The surface this nanobody covers is built from strands and neighboring helices, with nonpolar side chains lying among lysines and arginines. It belongs to a RelE/ParE family toxin of a type II toxin-antitoxin system from Methanomicrobiaceae. The structures and binding outcomes described here are all computed, not measured.

Target sequence: MTYSLLATKRFRKELSLLDDATKKRVKEALAGLIEDPFTSRPNVDIKQLKNMTPKKYRLRVGDYRIFFYIGNNEIKLLKIADRKTAYKR

Starting nanobody: QVQLQESGGGLVQAGGSLRLSCAASGNTDGVYRWGWYRQAPGKERELVASIYLDFVEAYADSVKGRFTISRDNAKNTVYLQMNSLKPEDTAVYYCAAVERVNDDGYVPGTETYTYWGQGTQVTVSS

Modelled complex:
């Protein structure tokens, strides 16, 4: 069963700033995430972030990281950051 | 309030194509998911395709690679391009718009409300 996908205003703004090639990669990765947001696999590179409540995850897409959390069959996309700034405040 | 009107159904031979349209009117600002569902005689309504955030598409396994959902925000219209149609695709197709009730943006499981169109018949002959 596919999950529902939601996003913060921050995520939507950050998505709009990406170039078209990167948006396409993000689109493909998110489509895969919807099918199974727990299992890391080729083209859906997921890690759980340590010491977070509620649990949070990161999806890697090239030089970018998409942060999200999961609950009640929903995925909430929080932000997009490049590799250099992904884990800063 | 969101009102939905489907169009584009009809009779087509197997292997053919159809494009369904769903025109939305009213305030769609709260809609986070648009979808196409179908219901064949004697069966339950099933999800066929969804588009989230006007961006991310998801499909039922039975239609992957053959159907494409898309949305034109300027026209407030959702489309379903159906290629390589099979007799098994025969059904009434419904457009749906899902909005979150009292959505503050961050809490999973917040109540949702679904608006439905009246449906459009797709019949695929062998």
């Amino acid at each position: 069963m596919t999950y529902s996908l939601l996003a913060t205003k921050r995520f939507r703004k950050e998505l709009s700033l990406l170039d078209d090639a990167t948006k396409k990669r993000v689109k493909e990765a998110l489509a895969g995430l919807i099918e199974d947001p727990f299992t890391s696999r080729p083209n859906v590179d997921i890690k759980q972030l340590k010491n977070m409540t509620p649990k949070k995850y990161r999806l890697r897409v090239g030089d970018y990281r998409i942060f999200f959390y999961i609950g009640n069959n929903e995925i909430k996309l929080l932000k997009i950051a490049d590799r250099k700034t992904a884990y800063k405040r | 309030q969101v009102q939905l009107q489907e169009s584009g159904g009809g009779l087509v031979q197997a292997g053919g194509s159809l494009r369904l349209s769903c025109a939305a009117s009213g305030n769609t600002d709260g809609v986070y998911r648009w979808g196409w569902y179908r219901q064949a005689p004697g069966k339950e309504r099933e999800l066929v395709a969804s588009i989230y955030l006007d961006f991310v598409e998801a499909y039922a396994d039975s239609v992957k690679g053959r159907f494409t959902i898309s949305r034109d925000n300027a026209k407030n219209t959702v489309y379903l391009q159906m290629n390589s149609l099979k007799p098994e695709d025969t059904a009434v197709y419904y457009c749906a718009a899902v909005e979150r009730v009292n959505d503050d943006g961050y809490v999973p499981g917040t109540e949702t409300y679904t608006y439905w169109g009246q449906g459009t018949q797709v019949t695929v002959s062998s």

Numbering runs sequentially along each chain, and residues are the nanobody's unless marked as the target's. Each variant is made from, and compared with, the best design so far.

What does V101L do in CDR3?

Result: The calculation is essentially indifferent. Neither valine nor the longer leucine holds a steady contact with the target, and the starting design stays.

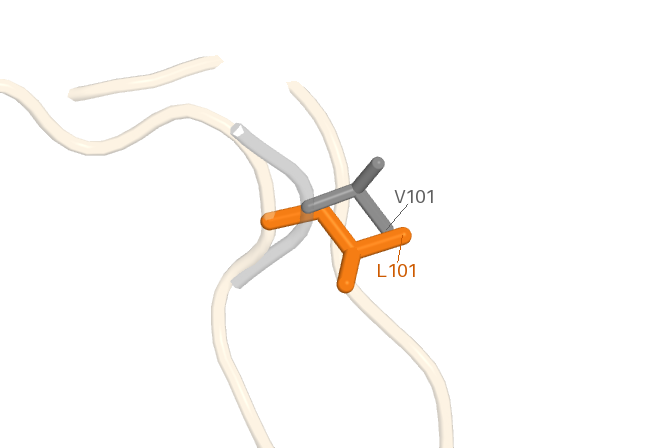
V101L, with no target residue nearby; close-ups show old side chains in gray, new ones in orange and target residues in blue. The close-ups each come from a single predicted structure, whose polar contacts are dashed; the text follows the consensus of the predictions, so the two can differ.

How do Y52D and R100L fare together?

Result: The pair is computed to be unfavorable. In CDR2, Tyr52 had packed against target Ser4, Leu5 and Ile34 and hydrogen-bonded to the backbone of target Tyr3. In CDR3, Arg100 had formed a salt bridge with target Glu74. The variant cannot be placed reliably, but a short, charged aspartate seems ill suited to replace the tyrosine ring.

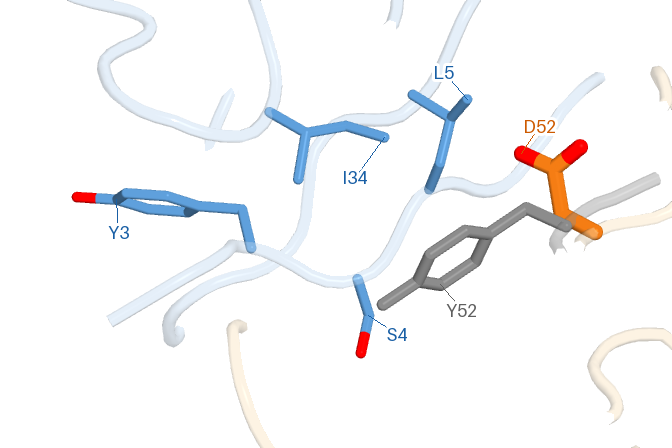
Y52D, overlaid on the earlier pose, beside target Tyr3, Ser4, Leu5 and Ile34.

What about Y52F, F55G, V56T and R100Y?

Result: The calculation disfavors them and yields no dependable pose. Phe55 had rested on target Leu15, Lys23 and Lys27, and Val56 on target Leu5, Leu30 and Ala31. Glycine and threonine may weaken this nonpolar cover, though no swap is isolated.

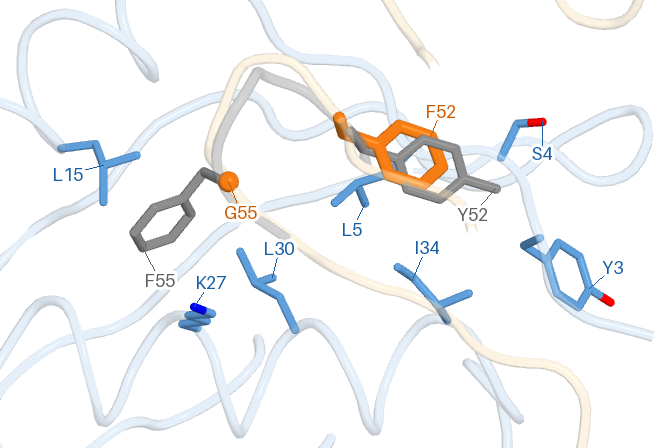
Y52F and F55G, overlaid on the earlier pose, near target Leu5, Leu15, Lys27 and Ile34.

What follows from Y32N, F55L, V101L and Y106T?

Result: This set is predicted to stabilize the complex greatly, and all four swaps carry forward. In CDR1, Asn32 keeps the tyrosine's contact with target Leu6 and adds a hydrogen bond to the backbone of target Ala7. Leu55 still covers target Leu15 and Lys27, but not Lys23. Leu101 and Thr106 make no steady contact, so the backbone bond from position 106 to target Tyr69 disappears. Elsewhere, Asp103 reaches target Thr8 and Tyr52 leaves target Ile34. An amide suits exposed backbone, but the credit belongs to the set.

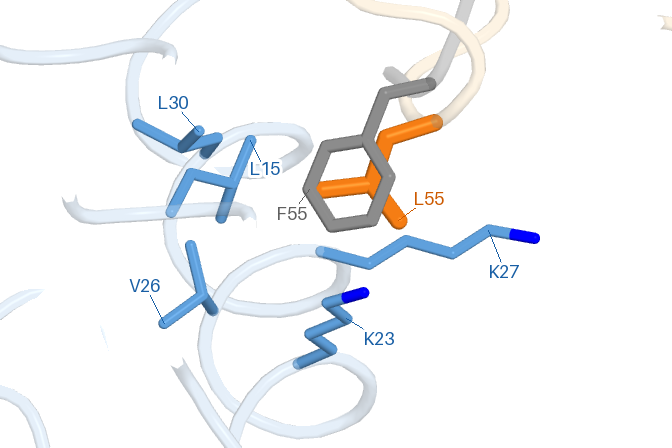
F55L among target Leu15, Lys23, Val26, Lys27 and Leu30.

How does the interface respond to V56F and G105L?

Result: These swaps are strongly disfavored by the calculation. Phe56 trades target Ala31 for Lys27. Where Gly105 only grazed target Thr8, leucine packs against target Leu6, Ala7, Thr8 and Lys76. The pose shifts, however, and Asn32 loses its bond to target Ala7, Tyr52 leaves target Ser4, and Leu53 leaves target Phe11. The added bulk may displace better contacts than it creates.

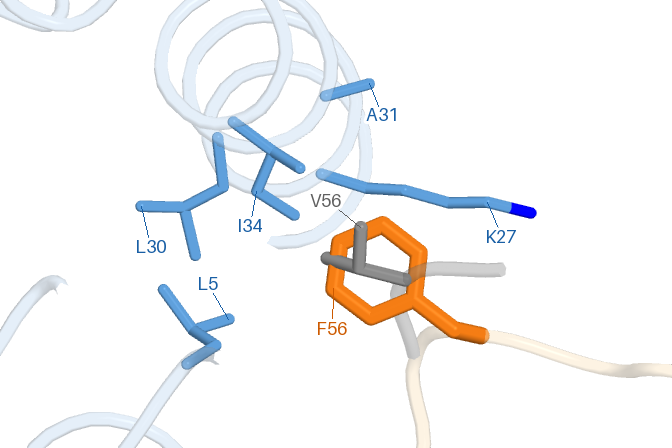
V56F beside target Leu5, Lys27, Leu30, Ala31 and Ile34.

Does T110D in CDR3 matter?

Result: It is predicted to destabilize the complex. Neither residue touches the target steadily, so the contacts do not explain why.

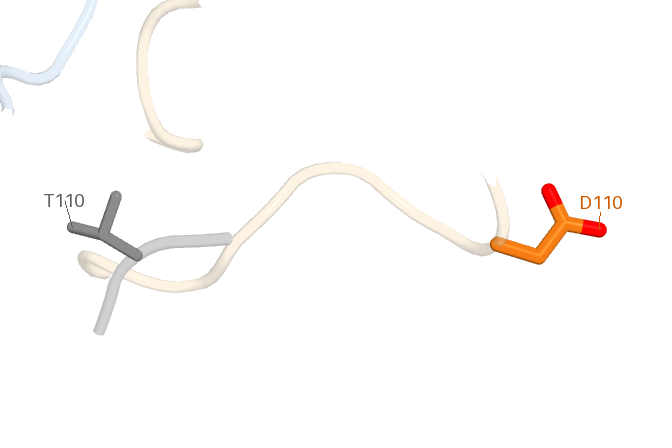
T110D, with the old binder overlaid on the new pose and no target residue nearby.

What happens with Y52A, L53N, D103E and P108S?

Result: The combination is computed to be highly unfavorable, with no reliable pose. Tyr52 had covered target Ser4 and Leu5, and Leu53 target Ala7, Phe11 and Arg12. Asp103 had bonded to the backbone of target Lys9, while Pro108 just brushed target Lys76. Stripping nonpolar surface from CDR2 is one plausible cause.

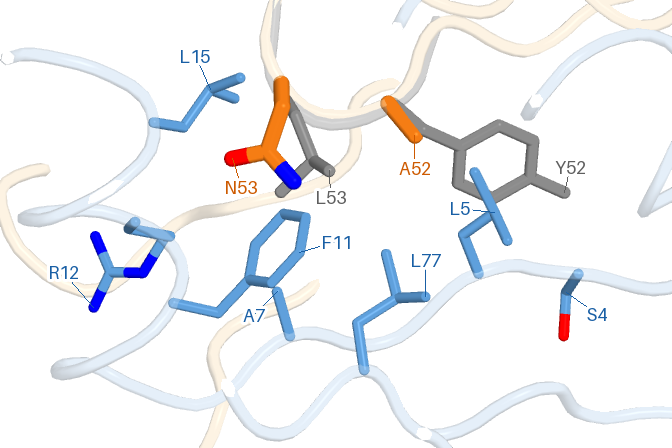
L53N and Y52A, overlaid on the earlier pose, near target Leu5, Ala7, Phe11 and Arg12.

What does R100L do alone?

Result: It is favored by the calculation and is kept. Arginine lay against target Leu6; in a shifted pose, leucine meets target Ala7, Thr8, Lys9 and Arg12. Leu101 now reaches target Leu6 and Tyr52 regains target Ile34, although Asp103 loses some packing. A neutral side chain probably sits more easily than arginine near this basic stretch. The result also suggests that Y52D was the liability in the earlier pair, albeit in a different background.

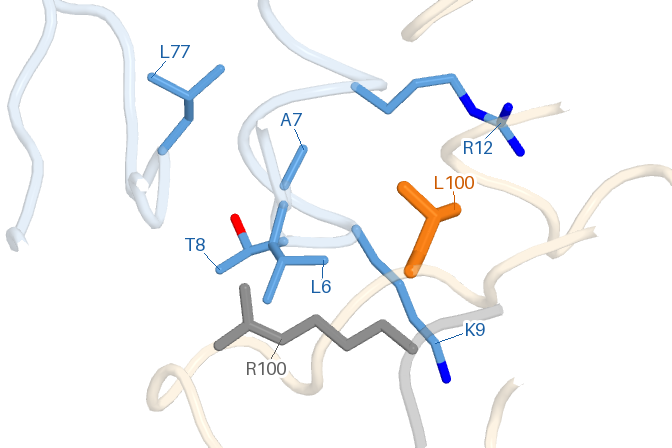
R100L beside target Leu6, Ala7, Thr8, Lys9 and Arg12.

How do D29T, N32K, L101I and D103Q fare?

Result: They are predicted to destabilize the complex severely, and the pose becomes uncertain. All four original residues made hydrogen bonds: Asp29 through its backbone to target Arg12, Asn32 to the backbone of target Leu5 and Ala7, Leu101 backbone to backbone with target Ala7 and Lys9, and Asp103 to the backbone of target Arg10. The swaps may disrupt this network, and they add net positive charge near basic residues.

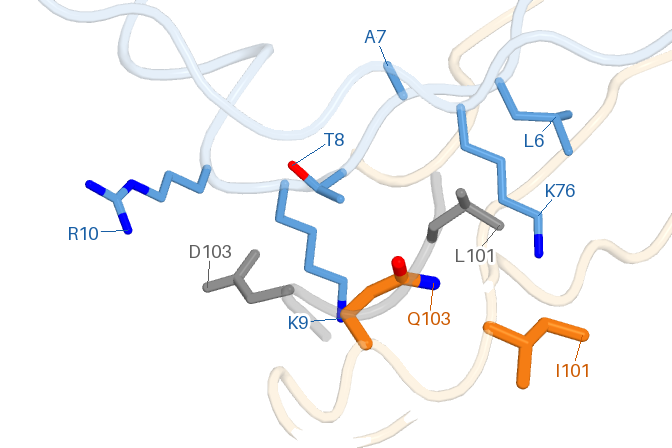
L101I and D103Q, overlaid on the earlier pose, near target Leu6 through Arg10 and Lys76.

What comes of L55I with L100Y?

Result: The calculation strongly disfavors the pair. Tyr100 keeps leucine's partners and adds a hydrogen bond to target Arg12, but Ile55 loses target Leu15. Also gone are Asn32's bond to target Leu5 and CDR2 contacts with target Ala31 and Ile34. The new bond apparently cannot repay these losses.

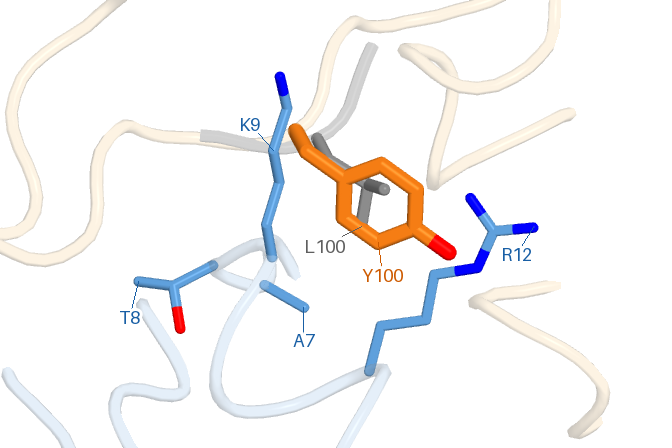
L100Y beside target Ala7, Thr8, Lys9 and Arg12.

Does T110S matter?

Result: The swap is computed to be about neutral and is not kept. Serine, like threonine, finds no lasting target contact here.

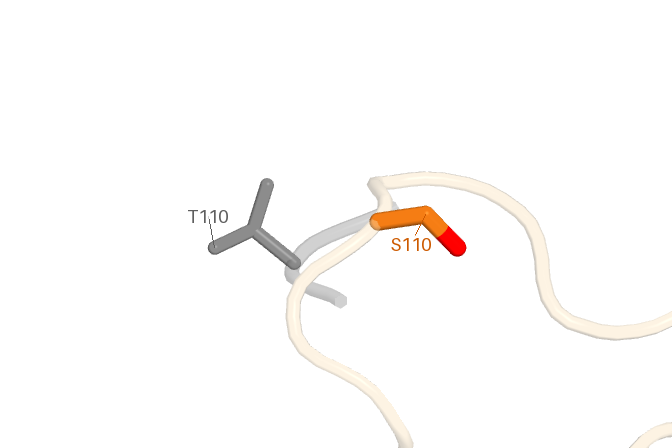
T110S, with the old binder overlaid on the new pose and no target residue nearby.

What do Y52I and V107S do together?

Result: They are computed to be unfavorable. Ile52 retains target Leu5 but loses Ser4 and Ile34, and Asn32's bond to target Leu5 breaks. Ser107 gains a backbone hydrogen bond to target Lys76, where valine had no steady contact. This variant cannot separate the two effects.

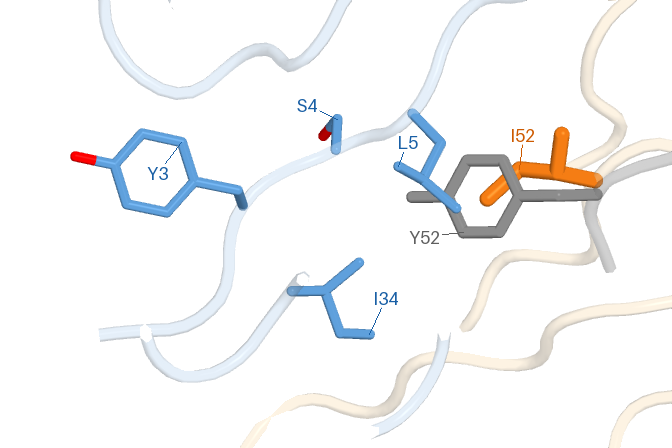
Y52I beside target Tyr3, Ser4, Leu5 and Ile34.

And G30D together with Y52I?

Result: The calculation disfavors this pair too. Asp30 forms a salt bridge with target Arg12, which glycine hardly reached, but Ile52 again covers only target Leu5. Asn32 loses both its bond to target Leu5 and its packing against target Leu6.

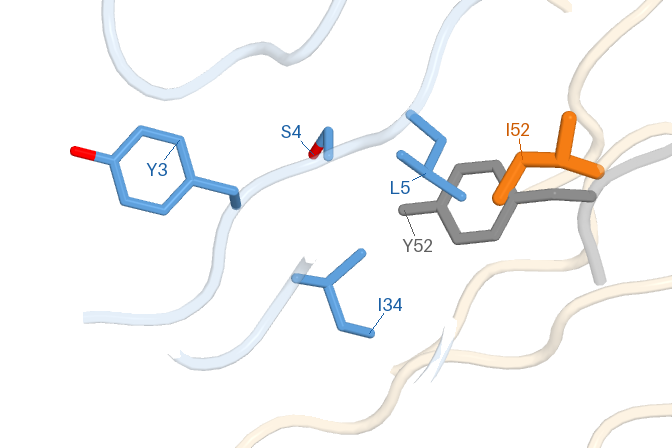
Y52I with target Tyr3, Ser4, Leu5 and Ile34 around it.

What does Y52I do alone?

Result: It is predicted to destabilize the complex, so it could account for both preceding outcomes. Its contacts again shrink to target Leu5, whose backbone bonds to Arg33 in place of Asn32. Being nonpolar seems insufficient here; tyrosine's broad ring probably spans the strand better than a short, branched chain.

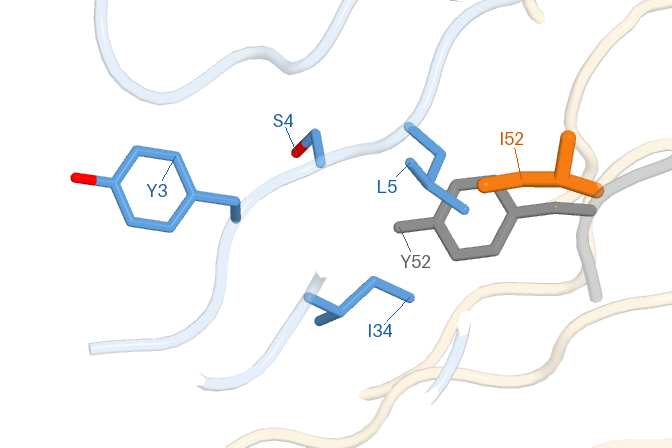
Y52I near target Tyr3, Ser4, Leu5 and Ile34.

How does CDR1 take D29W and N32P?

Result: These swaps are disfavored by the calculation. Trp29 only skims target Arg12, losing the backbone bond that Asp29 made. Pro32 just brushes target Ala7 and, lacking a hydrogen-bond donor, cannot reproduce asparagine's bonds to the target backbone.

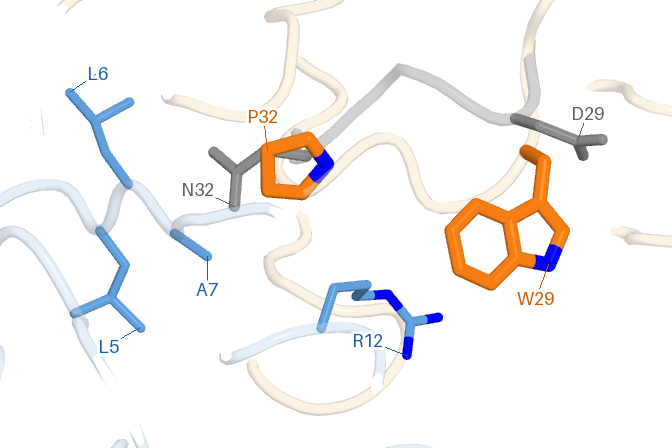
N32P and D29W near target Leu5, Leu6, Ala7 and Arg12.

What about V31A, L53I, V56T and L100I?

Result: The set is computed to be very unfavorable and has no trustworthy pose. Val31's backbone had bonded to target Arg12, which Leu53 and Leu100 also touched, while Val56 covered target Lys27, Leu30 and Ala31. Isoleucine branches closer to the backbone than leucine, and threonine adds polarity, so several modest changes may together spoil the fit.

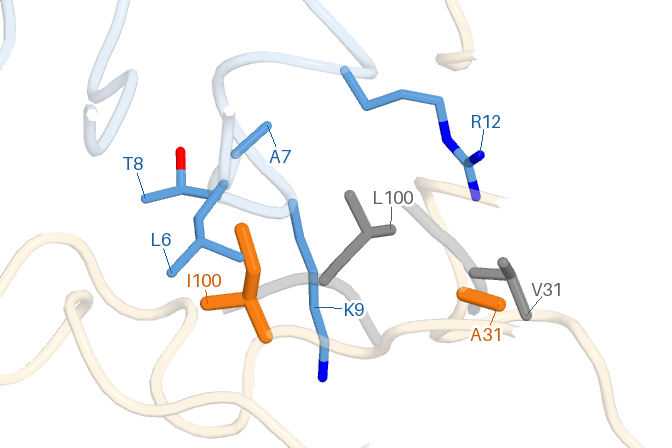
L100I and V31A, overlaid on the earlier pose, near target Leu6 through Lys9 and Arg12.

What happens with N32I and L53Q?

Result: A large destabilization of the complex is predicted, again without a reliable pose. Isoleucine lacks the amide that bonded to the backbone of target Leu5 and Ala7. Glutamine brings an amide where leucine met target Ala7, Phe11, Arg12 and Leu15. Either reversal of polarity could be responsible.

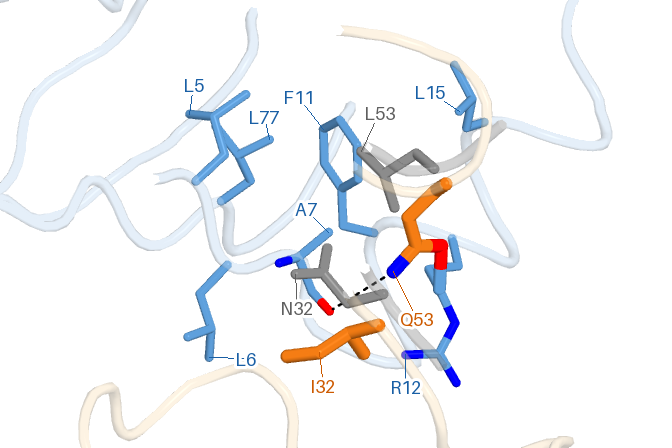
L53Q and N32I near target Leu5, Ala7, Phe11, Arg12 and Leu15.

How do R33S and V107S fare?

Result: The pair is computed to be favorable, and both swaps are kept. Arg33 only grazed target Ser4, and Ser33 has no steady contact. Unlike valine, Ser107 bonds through its backbone to target Lys76. The pose shifts: Val56 gains target Leu5, Leu100 target Leu6 and Asp103 target Thr8, while Tyr52 leaves target Ile34, Val56 target Lys27 and Leu100 target Ala7. Smaller side chains may let the loops settle differently, but neither swap is tested alone.

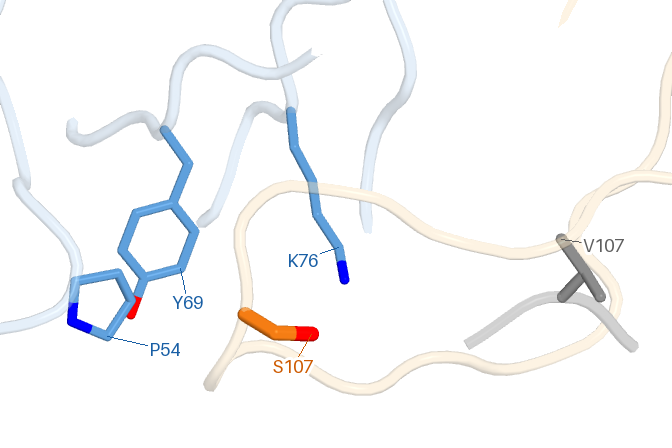
V107S, with the old binder overlaid on the new pose, near target Pro54, Tyr69 and Lys76.

What follows from L55R, L100Y, D104P and S107D?

Result: The calculation heavily disfavors them and cannot place the variant with confidence. Leu55 had covered target Leu15 and Lys27, and Leu100 target Leu6, while the backbones of Asp104 and Ser107 held target Lys76. Arginine may be repelled by target Lys27, and proline may distort CDR3.

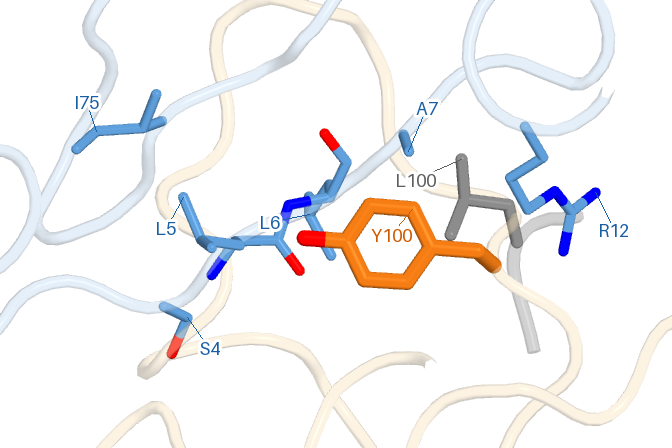
L100Y, overlaid on the earlier pose, near target Ser4 through Ala7, Arg12 and Ile75.

The best design overall carries Y32N, R33S, F55L, R100L, V101L, Y106T and V107S. The calculation strongly favors it over the start, and its interface is modelled with confidence.

Final nanobody: QVQLQESGGGLVQAGGSLRLSCAASGNTDGVNSWGWYRQAPGKERELVASIYLDLVEAYADSVKGRFTISRDNAKNTVYLQMNSLKPEDTAVYYCAAVELLNDDGTSPGTETYTYWGQGTQVTVSS

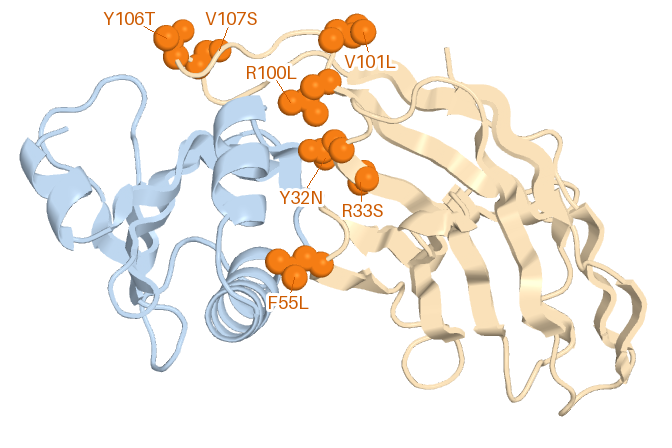
The final complex, with the target in pale blue, the binder in pale orange and side chains that differ from the start as orange spheres.

For this target, the predictions favor nonpolar packing combined with hydrogen bonds to exposed backbone. CDR2 supplies much of the packing: Tyr52's ring over target Ser4 and Leu5, Leu53 against target Ala7, Phe11, Arg12 and Leu15, Leu55 against target Leu15 and Lys27, and compact Val56 against target Leu5, Leu30 and Ala31. At position 100, beside target Leu6, leucine is favored over arginine. Short polar side chains reach the backbone, Asn32 at target Leu5 and Ala7 and Asp103 at target Lys9. The nanobody's own backbone holds target Arg12 from position 31, target Tyr69 from 105, and target Lys76 from 104 and 107.

The predictions disfavor isoleucine at 52 and aspartate at 110, each tested alone. Less certainly, because the swaps come in groups, they argue against replacing Asn32, Leu53, Leu55 or Val56, and against tyrosine at 100. They favor preserving this core over adding a salt bridge, hydrogen bond or bulky contact at its expense.